Client: My target is a HEAT repeat domain-containing protein from Euryarchaeota, possibly just one domain of it, and my binder is a nanobody.

Target: MNGMLEESTGGNEQERWKAVSEMRRLGPQAVDYLIINLWDHDKMVRMAAVDALGSIGDPRAYEHLVSLIEDPDHDIRFACVNALGNLGDERATGPLKKACRDKNGYVRTIAAEILEKMLSAKKDSS

Starting design: QVQLQESGGGLVQAGGSLRLSCAASGRVDSIKVMGWYRQAPGKERELVATIIDDGRTLYADSVRGRFTIARDNAKNTVYLQMNSLNPEDTAVYYCNAKIRDRSSGRNEEYWGQGTQVTVSS

Modelled complex:
């Protein structure tokens, strides 16, 4: 555990990417380390952190994932929208509506699909 | 365009305490994460503690309960209070900052020059 977490914050970007990618199996214990890696200068490390946080599904990640909807890289924005969908947090409705107007077509498409699923789930519960 | 200035290192007896400081200057409004890393002779650099701009902190297992990281946003300074020091804490301690440049949206990383901490038995 400790060595994997240390690799996620040190070493070259390939070593950090590998360490971050494996963190999802640690579950909620890794959330704070993954949040730190959302700010890595390397795109692949950031994307791995987004994917891992989405897979873990811990609500502590919500506000940090939302902040990445404005990442300059559309791959990060796409991964972020997908991770928000995995969390299923209803607070994401506004951010997802914004992503439906993203300049990237793949981001718009996934945002619309996730938003529709969230809104359909609300109707069924009423 | 961020400069990091460390201070507070030195020689201390086992069981003693030190407080490290790291003052950031330049484009400090973009800083998202600050923290401390250390490197002992013959070892790789390792994380000691970090603090995110939302106040969330993280500690290496080897220092948890003994070290405390804190941030003074008014002074753009991060502190590491190191208590109950032992000889295994002997290392060069480096300040680190991760920023998001507002104009480009790119993430950048900066390191200080390092400060020596030596714990005698």

How does it sit?

Consultant: All structures here are computed, and binding effects are judged from those predictions rather than measured. Numbering is sequential along each chain, not an antibody scheme. The binder's CDR1 and CDR3 meet target Trp39, CDR2 lies against the helix carrying target Asp32, Tyr33 and Ile36, and the framework rests on target Thr9. Each trial mutates the template, meaning the best binder so far.

Client: Take Thr57Asn+Ser104Arg+Asn107Pro. Thr57 and Ser104 graze target Asp32 and Pro72 respectively, while Asn107 rests on target Trp39 and hydrogen-bonds to the Trp39 and Asp40 backbone. Does the binder hold on any differently?

Consultant: Yes, it is predicted to lose hold, and no reliable pose emerges. Proline cannot donate those hydrogen bonds, but any of the three mutations could be responsible.

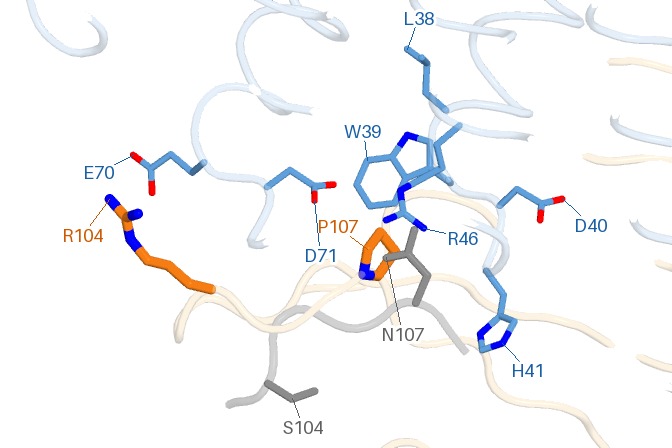
Asn107Pro and Ser104Arg near target Trp39, Asp40 and Asp71, with old side chains gray, new ones orange and target residues blue. Throughout, dashed lines are the polar contacts of just the one model drawn; the text counts only contacts that most of the models share.

Client: Ile52 lies against target Ile36. How does Ile52Thr rank against the template?

Consultant: Far below it in predicted binding, with no dependable placement. In this template, a smaller, more polar side chain probably covers Ile36 too poorly.

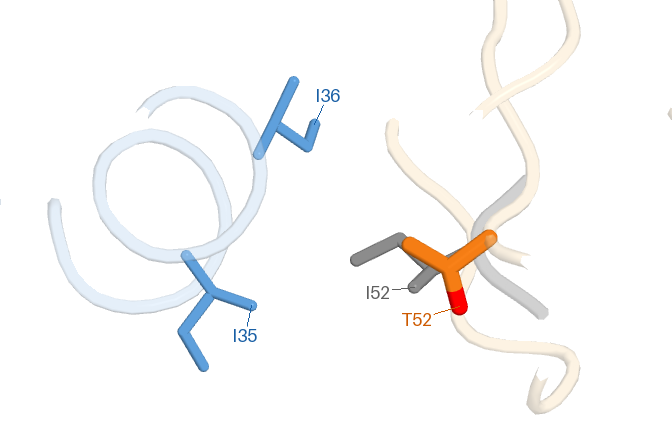
Ile52Thr laid onto the earlier pose, beside target Ile35 and Ile36.

Client: Arg56 leans on target Asp32 and forms a salt bridge with it. Does Arg56Ser tighten or loosen the complex?

Consultant: It loosens the modelled complex and leaves the pose uncertain. Serine gives up both charge and bulk, so either loss could matter.

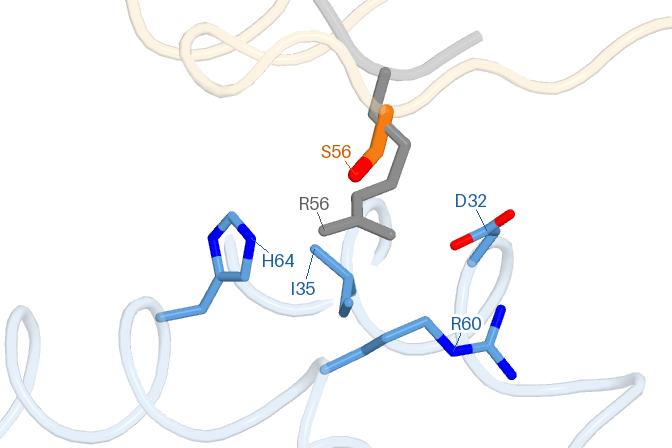
Arg56Ser with target Asp32, Ile35, Arg60 and His64.

Client: Thr57 skims target Asp32, and Leu58 covers target Tyr33 and Ile36. What happens to binding with Thr57Ala+Leu58Met?

Consultant: Predicted binding decreases, without a convincing pose. Flexible methionine may fit that hydrophobic patch less well, though the alanine could also contribute.

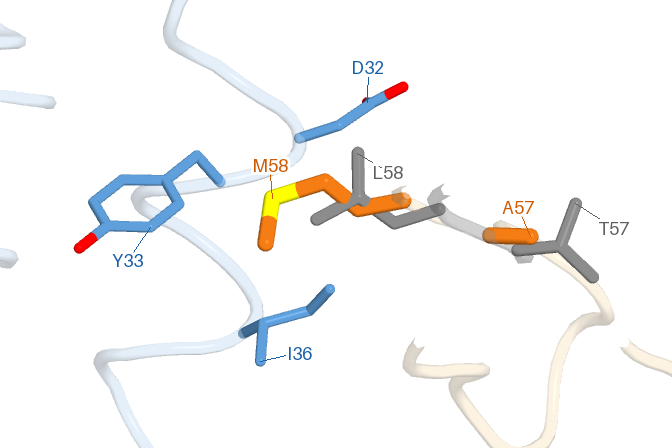
Leu58Met and Thr57Ala near target Asp32, Tyr33 and Ile36.

Client: Val28 has no lasting target contact, and Arg56 pairs with target Asp32. Does Val28Thr+Arg56Val change the hold?

Consultant: Not really; the prediction is about the same, so the template stays. The pose shifts, Thr28 makes no steady contact, and Val56 rests against Asp32. The salt bridge thus looks dispensable, perhaps because valine supplies packing that serine cannot.

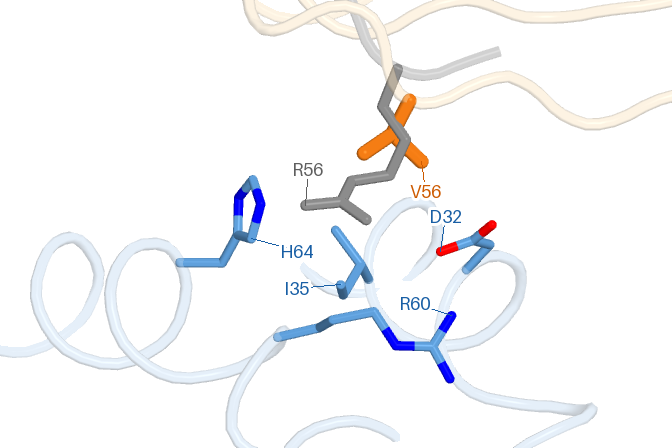
Arg56Val with target Asp32, Ile35, Arg60 and His64.

Client: Lys32 lies on target Trp39, Ile52 on target Ile36, and Arg56 on target Asp32. Where does Lys32Leu+Ile52Leu+Arg56His rank?

Consultant: Far below the template in the predictions, with no trustworthy pose. Three contacts change together, so I cannot single one out.

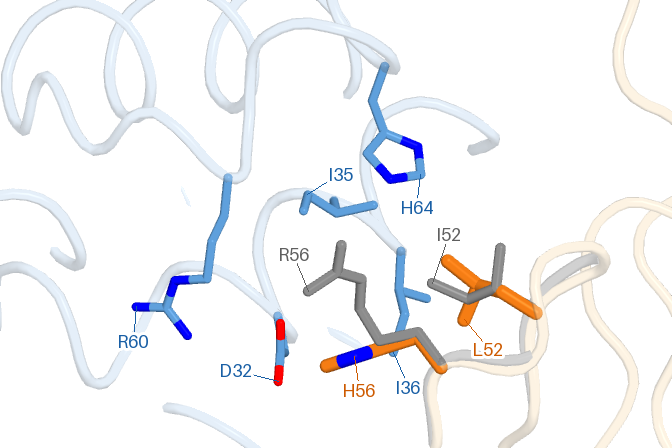
Arg56His and Ile52Leu laid onto the earlier pose, near target Asp32, Ile35 and Ile36.

Client: Does Ile52Ser, again at the contact with target Ile36, tighten or loosen things?

Consultant: It greatly loosens the modelled complex, which finds no clear pose. As with threonine, this template seems to miss isoleucine's hydrophobic bulk.

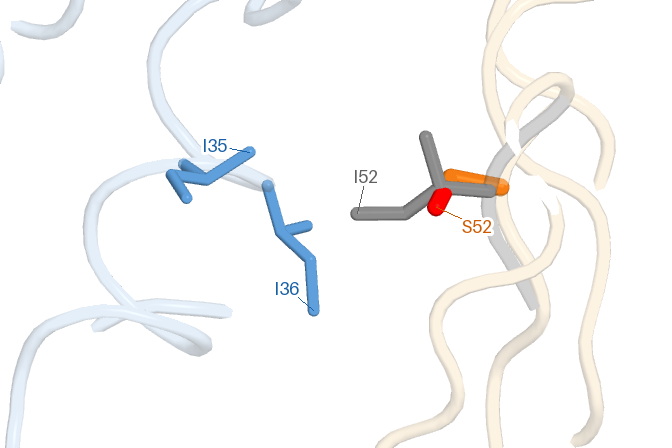
Ile52Ser laid onto the earlier pose, beside target Ile35 and Ile36.

Client: What happens with Leu58Val alone, where the leucine covers target Tyr33 and Ile36?

Consultant: Predicted binding increases, and this becomes the template. Val58 keeps both contacts and adds target Asp32. A shorter, branched side chain may let CDR2 settle closer to the helix.

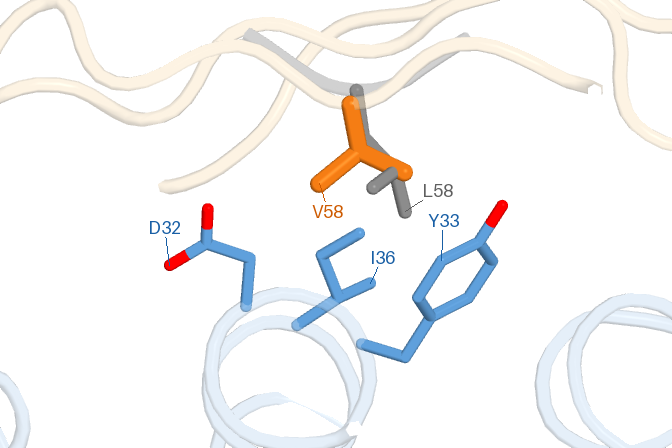
Leu58Val with target Asp32, Tyr33 and Ile36.

Client: Lys32 rests against target Trp39. Does Lys32Trp hold on differently?

Consultant: Yes, it is expected to lose much of its hold, and its placement is unreliable. Lysine's slender chain can lie along an aromatic ring, whereas a second tryptophan may crowd it.

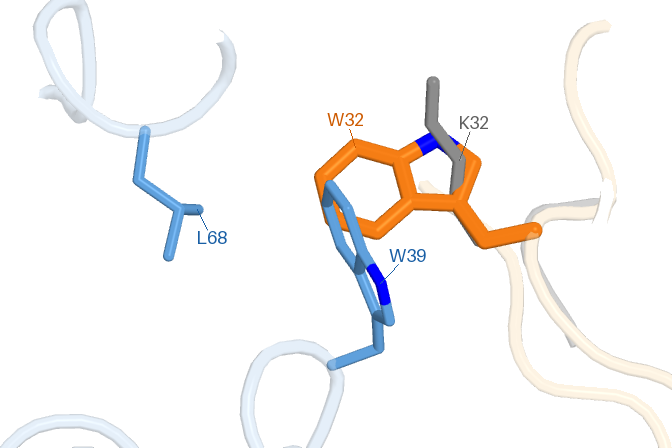
Lys32Trp laid onto the earlier pose, with target Trp39 and Leu68.

Client: Arg56 now sits against both target Asp32, its salt-bridge partner, and the like-charged target Arg60. Gly105 brushes target Pro72. How does Arg56Ile+Gly105Arg rank?

Consultant: Above the template in predicted binding, so both mutations carry forward. Ile56 packs against target Asp32 and Ile35. Arg105 lies on target Glu70 and Pro72 and hydrogen-bonds to the Glu70 backbone, although target Lys103 is close. Binder Val33 gains target Ile36, while binder Ile52 leaves Ile35 and Ile36. Relieved repulsion at 56 and added reach at 105 could both help.

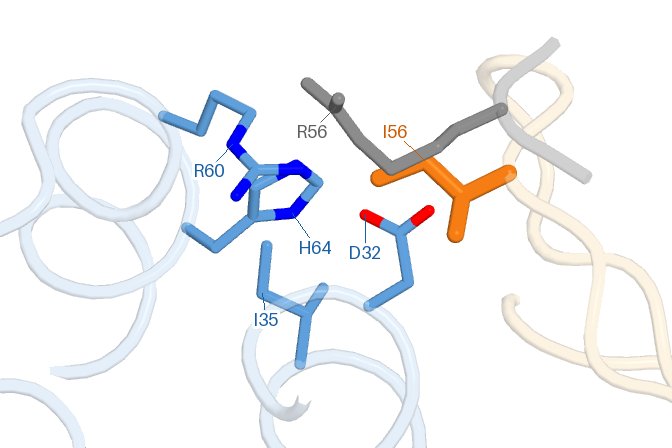
Arg56Ile with target Asp32, Ile35, Arg60 and His64.

Client: Ile51 only grazes target Ile36, and Asp54 hydrogen-bonds to target His64. Does Ile51Tyr+Asp54Glu tighten or loosen the complex?

Consultant: It loosens the modelled complex greatly. The pose moves, Tyr51 finds no steady partner, and Glu54 loses the hydrogen bond and approaches target Glu63. The longer acid may meet repulsion there, though the bulky tyrosine could also disturb CDR2.

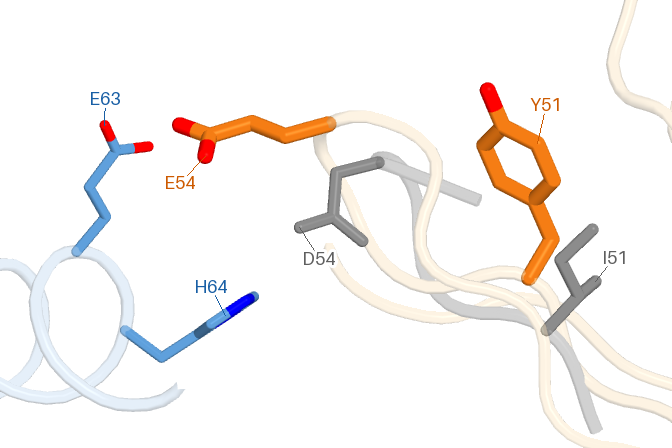
Asp54Glu and Ile51Tyr with target Glu63 and His64.

Client: Ser104 has only a glancing contact with target Pro72. What does Ser104Gly do to binding?

Consultant: Predicted binding decreases. Gly104 still brushes Pro72, but the pose shifts and binder Arg105 loses its contacts with target Glu70 and Pro72. Glycine may make the loop too flexible to position its neighbor.

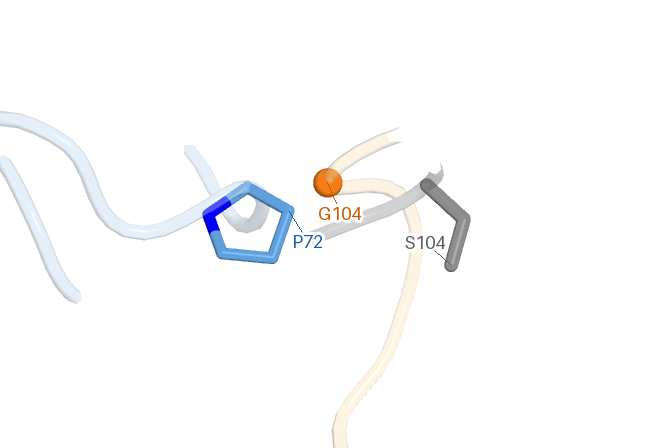
Ser104Gly beside target Pro72.

Client: Tyr59 skims target Leu5, while Arg100 lies on target Trp39 and forms a salt bridge with target Asp71. Does Tyr59Leu+Arg100Ile alter the hold?

Consultant: Yes, the predicted hold is far weaker, with no credible pose. Losing arginine's reach and charge is a plausible cause, but the change at 59 cannot be excluded.

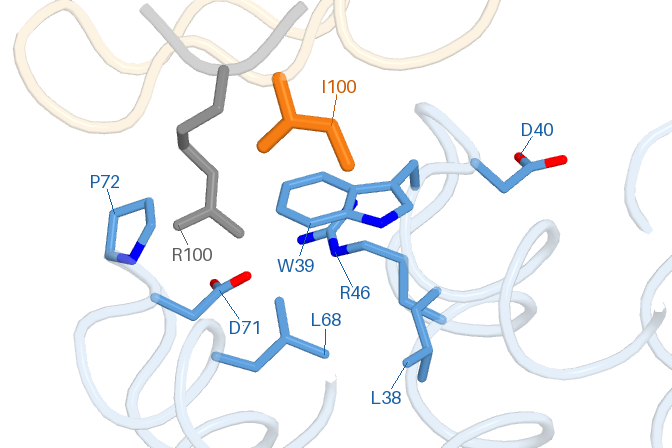
Arg100Ile near target Trp39, Arg46 and Asp71.

Client: Val33 touches target Ile36 and Trp39, and Asp54 bonds to target His64. How does Val33Ala+Asp54Asn rank?

Consultant: Far below the template, by prediction. In a shifted pose, Ala33 has no steady contact, Asn54 only grazes target Glu63 and His64, and binder Ile56 leaves target Ile35. Lost packing and the lost hydrogen bond may both cost something.

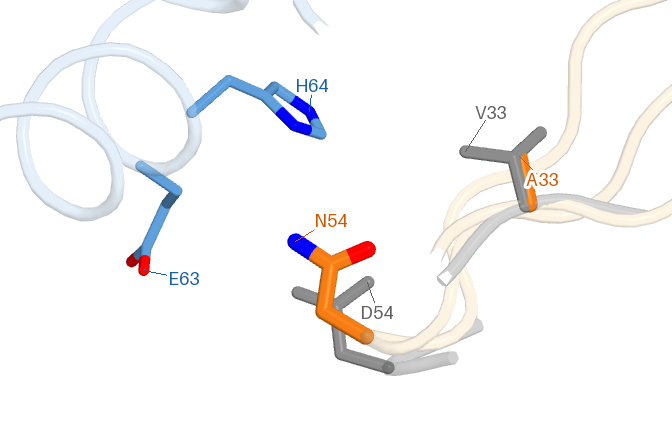
Asp54Asn and Val33Ala with target Glu63 and His64, the old binder laid onto the new pose.

Client: Ile52 now rests on target Trp39, which Lys98 brushes, and Arg105 engages target Glu70 and Pro72. Does Ile52Thr+Lys98Leu+Arg105Gly tighten or loosen the complex?

Consultant: It loosens the modelled complex and shifts the pose. Leu98 packs against Trp39, but Thr52 merely skims target Ile36, and Gly105 keeps only a light touch on Pro72. The new packing apparently fails to offset the losses.

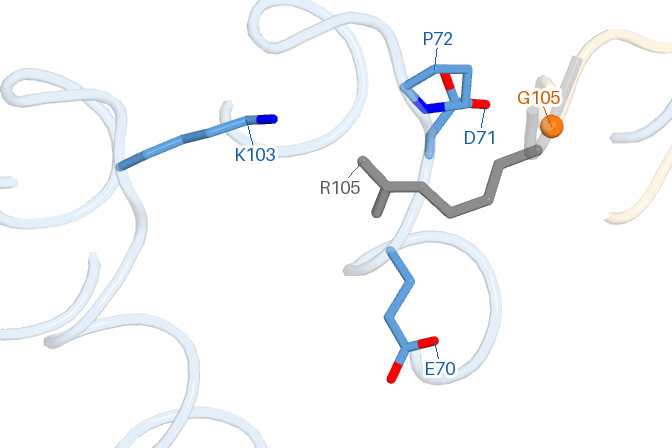
Arg105Gly with target Glu70, Asp71, Pro72 and Lys103.

Client: Lys98 grazes target Trp39, and Asn107 currently lies against target Arg46. What happens with Lys98Asn+Asn107Val?

Consultant: Predicted binding increases, making this the template. Asn98 still only brushes Trp39, but in the shifted pose Val107 nestles against target Trp39, Asp40 and His41, and binder Glu109 also reaches His41. That packing may outweigh binder Arg100 losing its salt bridge to target Asp71, though neither mutation is isolated.

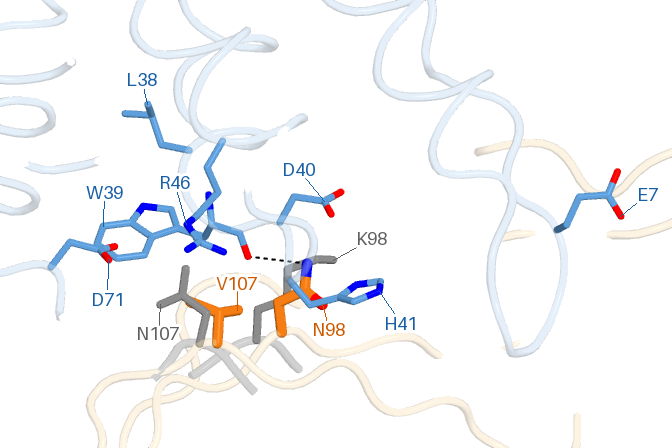
Asn107Val and Lys98Asn near target Trp39, Asp40, His41 and Arg46.

Client: Ser30 and Ser103 have no lasting target contacts, and Ile52 lies on target Trp39. Does Ser30Asn+Ile52Thr+Ser103Trp hold on differently?

Consultant: Yes, it is predicted to hold better, and all three are kept. Thr52 packs against target His64, while Asn30 and Trp103 make no steady contact, so contacts do not explain their part. Threonine may be tolerated now because binder Val33 helps cover target Ile36, relieving position 52 of that job.

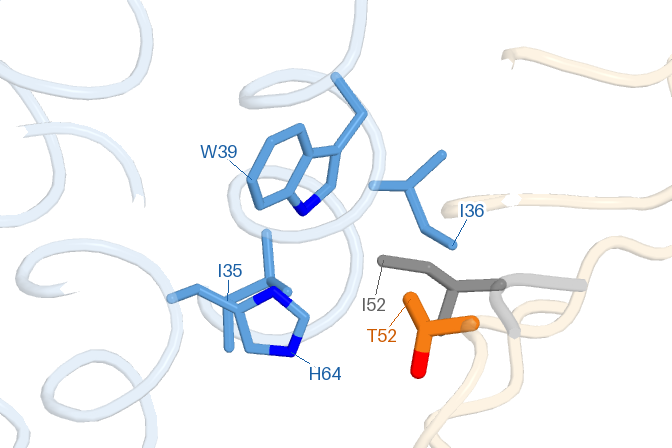
Ile52Thr with target Ile35, Ile36, Trp39 and His64.

Client: Which design is best overall?

Consultant: That one, with a confidently modelled interface and far better predicted binding than the start. It carries Ser30Asn+Ile52Thr+Arg56Ile+Leu58Val+Lys98Asn+Ser103Trp+Gly105Arg+Asn107Val.

Final design: QVQLQESGGGLVQAGGSLRLSCAASGRVDNIKVMGWYRQAPGKERELVATITDDGITVYADSVRGRFTIARDNAKNTVYLQMNSLNPEDTAVYYCNANIRDRWSRRVEEYWGQGTQVTVSS

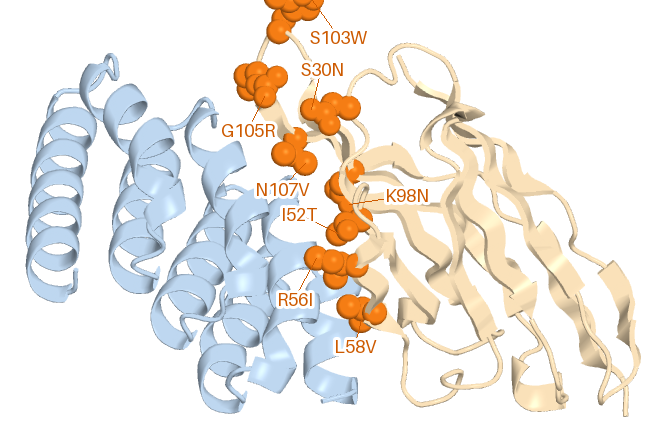
The whole final complex, with the target pale blue, the binder pale orange and side chains that differ from the start as orange spheres.

Client: So what does this target want from a binder?

Consultant: The predictions favor compact, branched hydrophobic side chains along the target's Asp32 to Ile36 stretch, supplied by binder Val33, Ile56 and Val58. Target Trp39 is the hub, surrounded by the long chains of binder Lys32 and Arg100 and the small Val33 and Val107. At the edges, they favor polar partners: binder Asp54 hydrogen-bonding to target His64, and binder Arg105 forming a salt bridge with target Glu70. Framework Tyr37 and Leu47 stay on target Thr9.

They disfavor tryptophan at binder position 32, serine at 52 or 56, and glycine at 104. Changing Asp54 or Arg100 also looks risky, though that evidence comes from combined mutations. Position 52 depends on context: keep its hydrophobic bulk while it is the main cover for target Ile36, and consider threonine only once its neighbors take over.